Student: The target is a putative PUA RNA-binding domain-containing protein from saccharomyceta.

Target sequence: MPLNFLGTSSNSGDPTQDWTNKLVGKTVSDSSHSETNFCKKDLPQQCRVIHPGMLVTKDFRPERLNVHVREDGIVSHVQHG

Starting minibinder: ESLIERAKRLREEFLEYIDENQEALTPDELADSIFEREEDEDLAFLILFYVFAKIMGLSDEFAEEMYEEYKGNEKEARRFIKDFVKKHQ

A model of the two together, with the target as the first chain:
């Protein structure tokens, strides 16, 4: 089995994986950080939170974090682009 | 400059604004932004459909067909875009 991508370490050197660990499974809101919420003020400056039904440009920006949320508001995945 | 050429130029300017100033837009936010800026209603509809089509990876011809179908019918145009985005997301 590949070890690197599925790694159990908390921090890698991969910013996308670091943000995945921080965000996936949580809501994003103005509320304080918790086990279930990420405070949106701590998102990086170049970031977009994408809800179902939003229009999103197809340009590529390697430093921009795309935070995809479900209808229930829970982050499903992130990627840079 | 024709109406088509003007709308395509303004589309490019608006796409730059989205990229720099908006993280993601609902269809209504997109339409509000365009109709607030453009007093010429025909131009506003053209820009709307050109921007929408570009974002969705659709052709200029598709945008022009939607303009012809929905021009003058802002409520119906907004509904079409909302439904289309949900269906193809």
């Amino acid at each position: 089995m590949p070890l690197n991508f599925l790694g159990t370490s908390s921090n890698s050197g991969d910013p996308t994986q670091d943000w995945t660990n921080k965000l996936v499974g949580k809501t994003v809101s103005d509320s304080s950080h918790s086990e279930t919420n990420f405070c949106k003020k701590d998102l990086p400056q170049q970031c977009r939170v994408i809800h179902p039904g939003m229009l999103v440009t197809k340009d590529f920006r390697p430093e921009r974090l795309n935070v995809h949320v479900r209808e229930d508001g829970i982050v499903s995945h992130v990627q840079h682009g | 400059e024709s109406l088509i050429e003007r709308a395509k130029r303004l589309r490019e300017e608006f796409l730059e604004y989205i990229d720099e100033n908006q993280e993601a837009l609902t269809p209504d936010e997109l339409a509000d932004s365009i109709f607030e800026r453009e007093e010429d209603e025909d131009l506003a509809f053209l820009i709307l459909f050109y921007v929408f089509a570009k974002i969705m990876g659709l052709s200029d011809e598709f945008a022009e067909e939607m303009y012809e179908e929905y021009k003058g019918n802002e409520k119906e145009a907004r509904r079409f875009i909302k439904d289309f985005v949900k269906k193809h997301q």

All structures and binding effects here are computational predictions, with no experimental measurements behind them.

Student: Binder Gly57 is in a loop, with no reliably placed contacts. Rate G57Y as positive, negative or null for predicted affinity.

Tutor: Null, most likely. The model cannot settle on a binding position with either residue, so the starting design remains the running best.

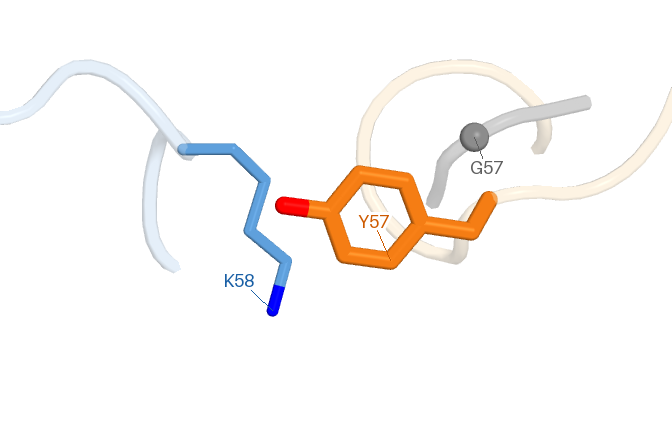
G57Y near target Lys58, with the old side chain gray, the new one orange and the target blue. Dashes in these pictures mark polar contacts in a single prediction; some don't hold up in repeat predictions, and the text doesn't count them.

Student: Arg79, in binder helix 5, also has no defined partner. Is the R79E mutant predicted to bind less or more avidly?

Tutor: About equally. Reversing this charge leaves the docking just as uncertain.

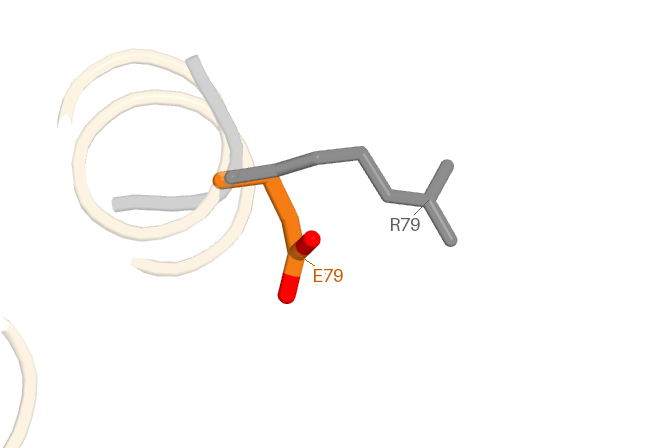
R79E, with no target residue close enough to draw.

Student: Binder Ile55, in helix 3, has no dependable contacts either. State whether I55M looks favourable or unfavourable.

Tutor: Favourable in the prediction, and it becomes the running best. A defined complex emerges, with Met55 against target Leu55, Val56 and Thr57. Its longer, flexible side chain probably follows this stretch better than branched isoleucine.

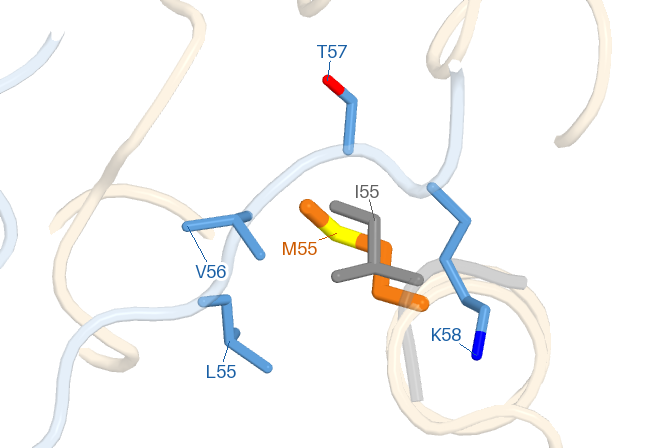
I55M beside target Leu55, Val56, Thr57 and Lys58.

Student: Binder loop residue Leu25 rests on target Leu55 and makes a backbone hydrogen bond with it; Phe52, in helix 3, grazes the same leucine. Does L25E+F52W improve modelled binding?

Tutor: No, it is predicted to bind worse, and the docking becomes uncertain again. Charge beside a greasy leucine could be costly, as could tryptophan's bulk, but the pair cannot be separated.

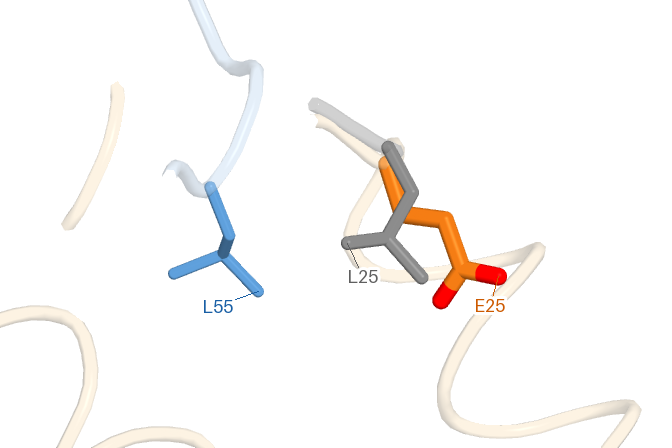
L25E beside target Leu55.

Student: Binder loop residue Glu23 forms salt bridges with target Arg61 and Arg64, plus hydrogen bonds involving backbone with Arg48 and Thr57. Is E23H harmful or helpful to the predicted complex?

Tutor: Neither; roughly neutral. His23 keeps the hydrogen bonds and loses the salt bridges, suggesting that this charge is dispensable.

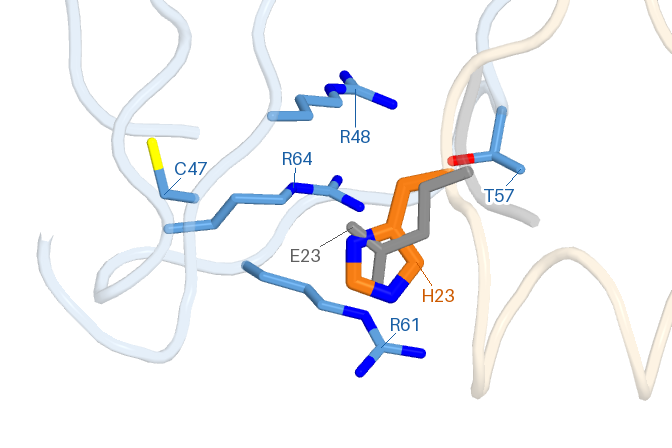
E23H with target Cys47, Arg48, Thr57, Arg61 and Arg64.

Student: Binder Lys54, in helix 3, only brushes target Lys58. How does K54D rate for predicted affinity?

Tutor: Positive, most likely, and it joins Met55 in the running best. Asp54 still only brushes Lys58, but may relieve repulsion between positive charges. Elsewhere, binder Asp19 gains a hydrogen bond to target Thr57 and a salt bridge with Arg64, while binder Gln89 settles against target Gly53.

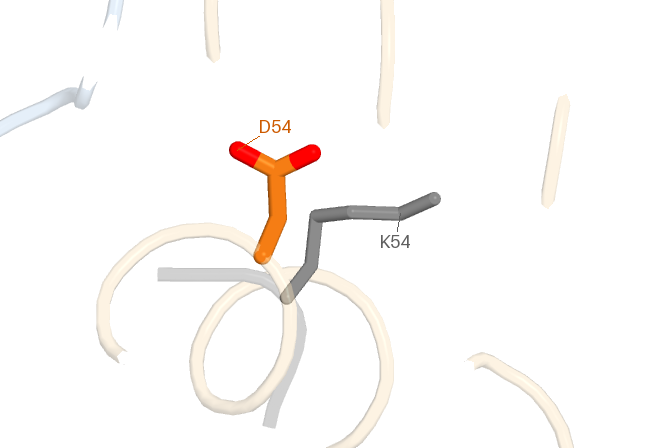
K54D, with no target residue within drawing range.

Student: Binder Met55 lies along target Leu55, Val56 and Thr57. Should the M55I mutant bind less or more avidly than the running best?

Tutor: Less avidly, by the prediction, so methionine stays. Isoleucine misses Thr57, and binder Phe52 and Met56 lose their packing against target Leu55. Methionine's reach seems to seat the whole hydrophobic cluster.

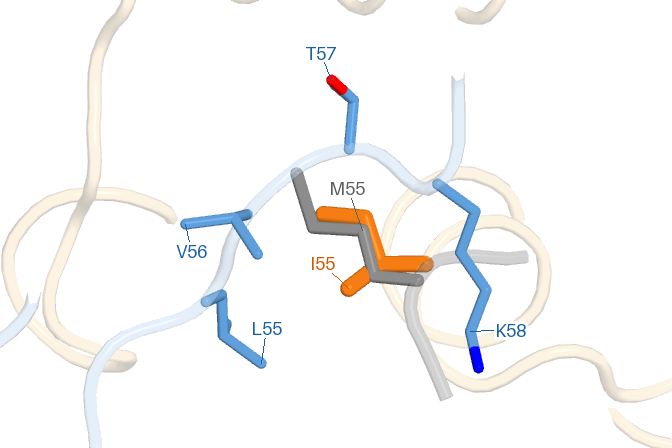
M55I alongside target Leu55, Val56, Thr57 and Lys58.

Student: Binder Glu23 now just skims target Arg48, Leu55 and Val56. The binder's terminal Gln89 touches target Pro52 and Gly53, hydrogen-bonding to the latter's backbone. Is E23Q+Q89E favourable or unfavourable?

Tutor: Neither; it looks neutral in the model. Gln23 skims Leu55 and Val56, and Glu89 keeps the hydrogen bond without the packing. Binder Asp19 loses its bond to target Thr57. These losses appear tolerable together.

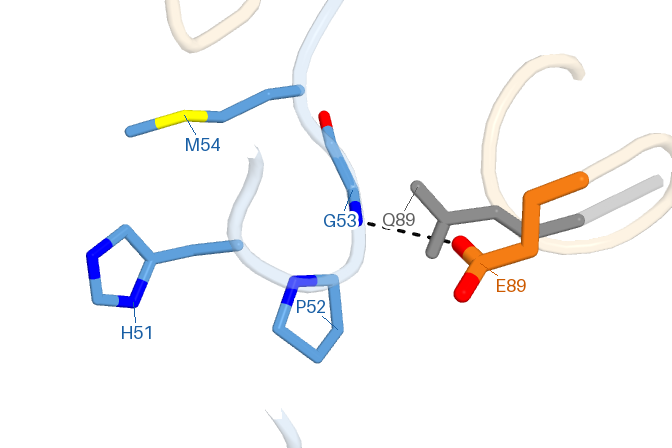
Q89E near target His51, Pro52, Gly53 and Met54.

Student: Ile81, in binder helix 5, has no lasting target contact. Does I81M make the binder bind better?

Tutor: No, predicted binding stays about the same. Met81 also stays off the target. Binder Pro27 gains contact with target Leu55, while the Asp19 bond to target Thr57 and Gln89 packing on target Gly53 disappear, with little net effect.

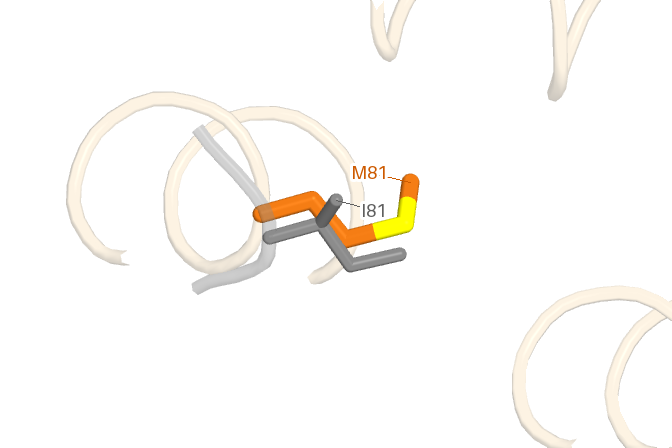
I81M, with no target residue near enough to show.

Student: Asp19, in binder helix 1, hydrogen-bonds to target Thr57 and forms salt bridges with Arg61 and Arg64, though it lies against like-charged Asp59. Binder Pro27, in helix 2, grazes target Gly53 and Leu55. Is D19N+P27R harmful or helpful?

Tutor: Very harmful, as modelled. Asn19 hydrogen-bonds to Thr57, Asp59 and Arg61 but forms no salt bridges. Arg27 and binder Leu30 meet target Leu55, while binder Met56 and Val85 lose it, and Gln89 loses its bond to target Gly53. Lost charge pairing or a disturbed hydrophobic cluster could each be responsible.

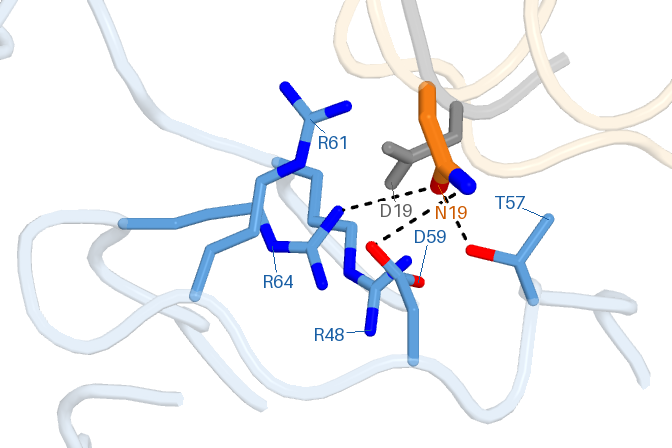
D19N among target Arg48, Thr57, Asp59, Arg61 and Arg64.

Student: Binder Asp19 has those same partners, and loop residue Ala24 nestles against target Ile50 and Met54. Rate D19S+A24E for predicted affinity.

Tutor: Negative, most likely. Ser19 touches Thr57 and hydrogen-bonds to Arg61, without salt bridges. Glu24 keeps Met54 but trades Ile50 for contact and hydrogen bonds with target His51. The new bonds apparently fail to repay the losses, though neither substitution can be blamed alone.

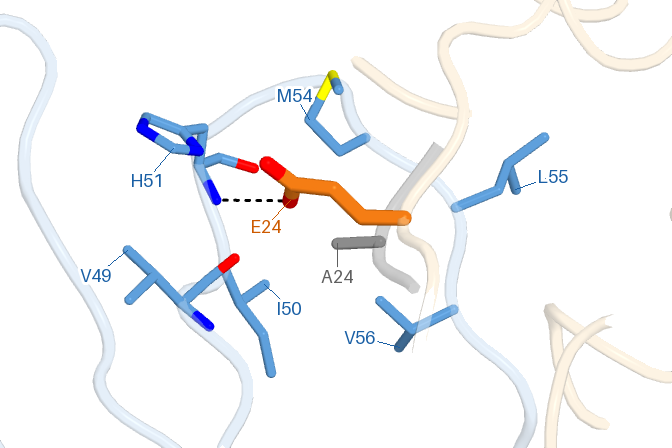
A24E with target Ile50, His51, Met54 and neighbouring residues.

Student: Binder Glu20, in helix 1, makes no steady contact, while Val85, in helix 5, sits against target Gly53 and Leu55. Is E20I+V85E expected to bind less or more avidly?

Tutor: Far less avidly in the prediction, with no reliable docking left. Putting a charge against target Leu55 is the plausible cause, although Ile20 may contribute.

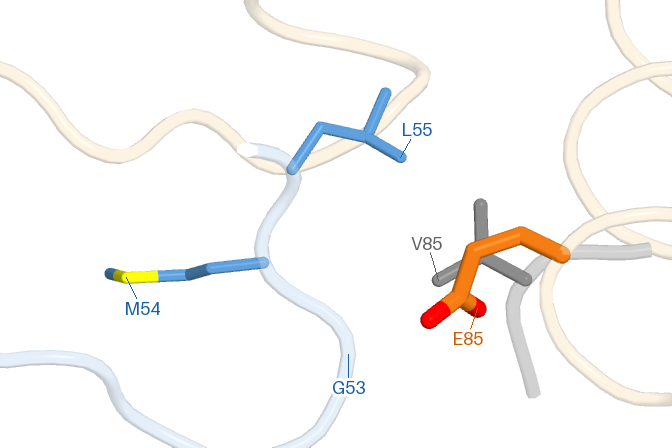
V85E near target Gly53, Met54 and Leu55.

Student: Binder Glu5, in helix 1, is off the interface. Loop residue Gln22 lightly touches target Gln46, Cys47, Arg48 and Arg64. State whether E5A+Q22N looks favourable or unfavourable.

Tutor: Strongly favourable in the prediction, and both enter the running best. Asn22 lies against Arg64 and hydrogen-bonds to it. Binder Asp19 adds packing on target Thr57 and a backbone hydrogen bond to Arg64. The shorter amide may fit more snugly, while Ala5, still without contacts, could stabilize its helix. Their shares are unknown.

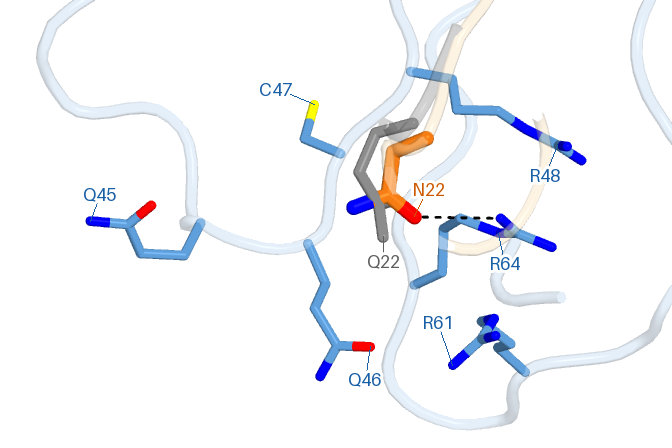
Q22N with target Gln45, Gln46, Cys47, Arg48, Arg61 and Arg64.

Student: Ala63, in binder helix 4, has no regular target partner. Does A63G improve binding?

Tutor: No, computed binding hardly changes. Gly63 makes no steady contact either, and the helix seems to tolerate it.

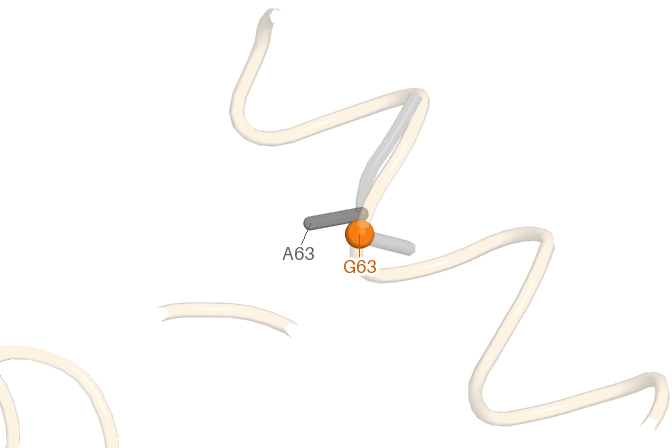
A63G, with no target residue close enough to appear.

Student: Binder Leu25 shares a backbone hydrogen bond with target Leu55, and binder Phe52 presses against that leucine. Is L25P+F52L harmful or helpful?

Tutor: Very harmful to the predicted complex. Both contacts survive, but binder Ala24 loses target Ile50. Proline may distort the loop, or leucine may fill the space less well than phenylalanine; the contacts alone hardly explain so large a drop.

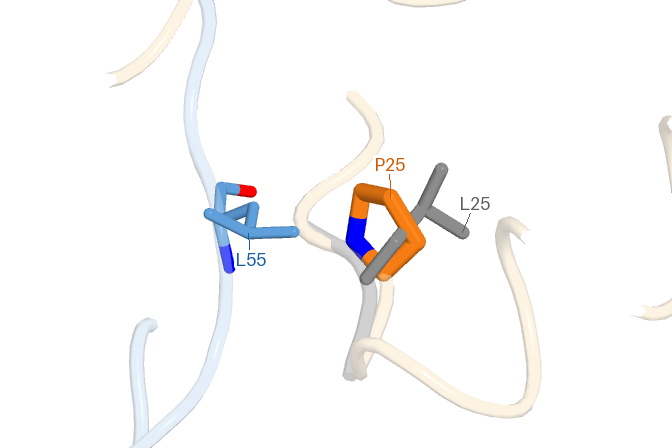
L25P next to target Leu55.

Student: Ala44, in binder helix 3, makes no persistent target contact. What is the predicted rating for A44G?

Tutor: Null, most likely. Gly44 is also off the interface, so the missing methyl group probably matters little to the target.

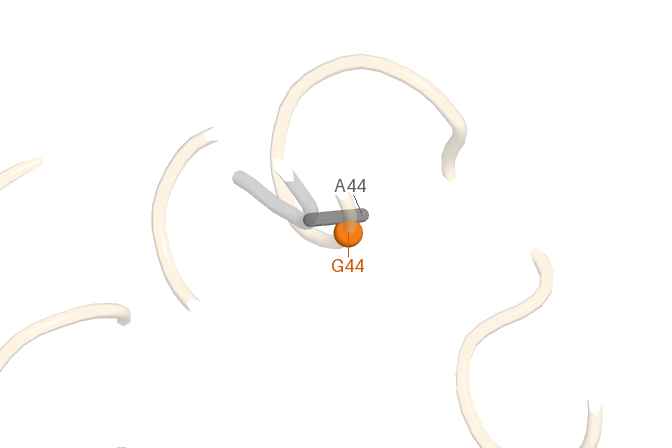
A44G, with no target residue in drawing range.

Student: Binder Pro27 makes only glancing contact with target Gly53 and Leu55. Should P27I bind less or more avidly?

Tutor: Far less avidly, the model predicts. Ile27 does lean on Leu55, and binder Glu23 and Asp54 gain backbone hydrogen bonds to target Arg48 and Lys58, respectively. But binder Asp19 loses its hold on target Thr57 and its backbone bond to Arg64. Proline's rigidity may position the preceding loop, which would also fit the drop in the mutant carrying P27R.

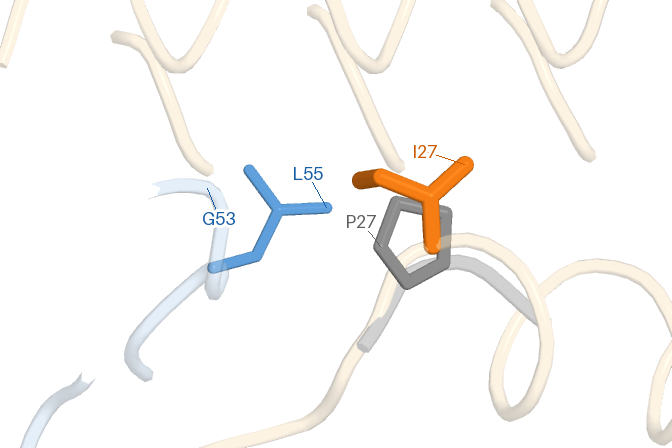
P27I beside target Gly53 and Leu55.

Student: Which design is best overall?

Tutor: The one carrying E5A+Q22N+K54D+I55M, with a confidently modelled interface and far better predicted binding than the start.

Its sequence: ESLIARAKRLREEFLEYIDENNEALTPDELADSIFEREEDEDLAFLILFYVFADMMGLSDEFAEEMYEEYKGNEKEARRFIKDFVKKHQ

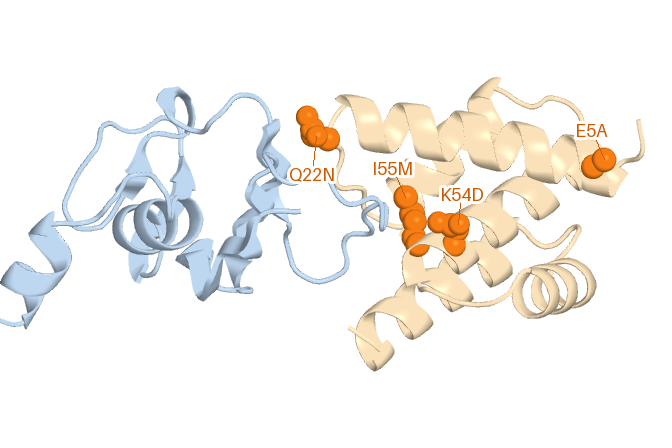
The final complex, with the target pale blue, the binder pale orange and side chains that differ from the start as orange spheres.

Student: What does this target want from a binder?

Tutor: The predictions favour a hydrophobic cluster around target Leu55, built from binder Phe52, Met55, Met56 and Val85, with flexible methionine at 55 reaching target Thr57. Binder Leu25 adds a backbone hydrogen bond, small Ala24 fits against target Ile50 and Met54, and Pro27 appears to hold that loop in place. Binder Gln89 bonds to the target backbone at Gly53 and Met54.

Beside this cluster, they favour an acid at binder position 19 for target Arg61 and Arg64, a short amide at 22 for Arg64, and aspartate over lysine at 54, near target Lys58. The cases for 19 and 22 rest on paired substitutions.

They argue against replacing Pro27 and, less certainly, against charge at binder positions 24, 25 or 85, proline at 25 and resizing Phe52. A new contact is not enough if it unseats the existing ones.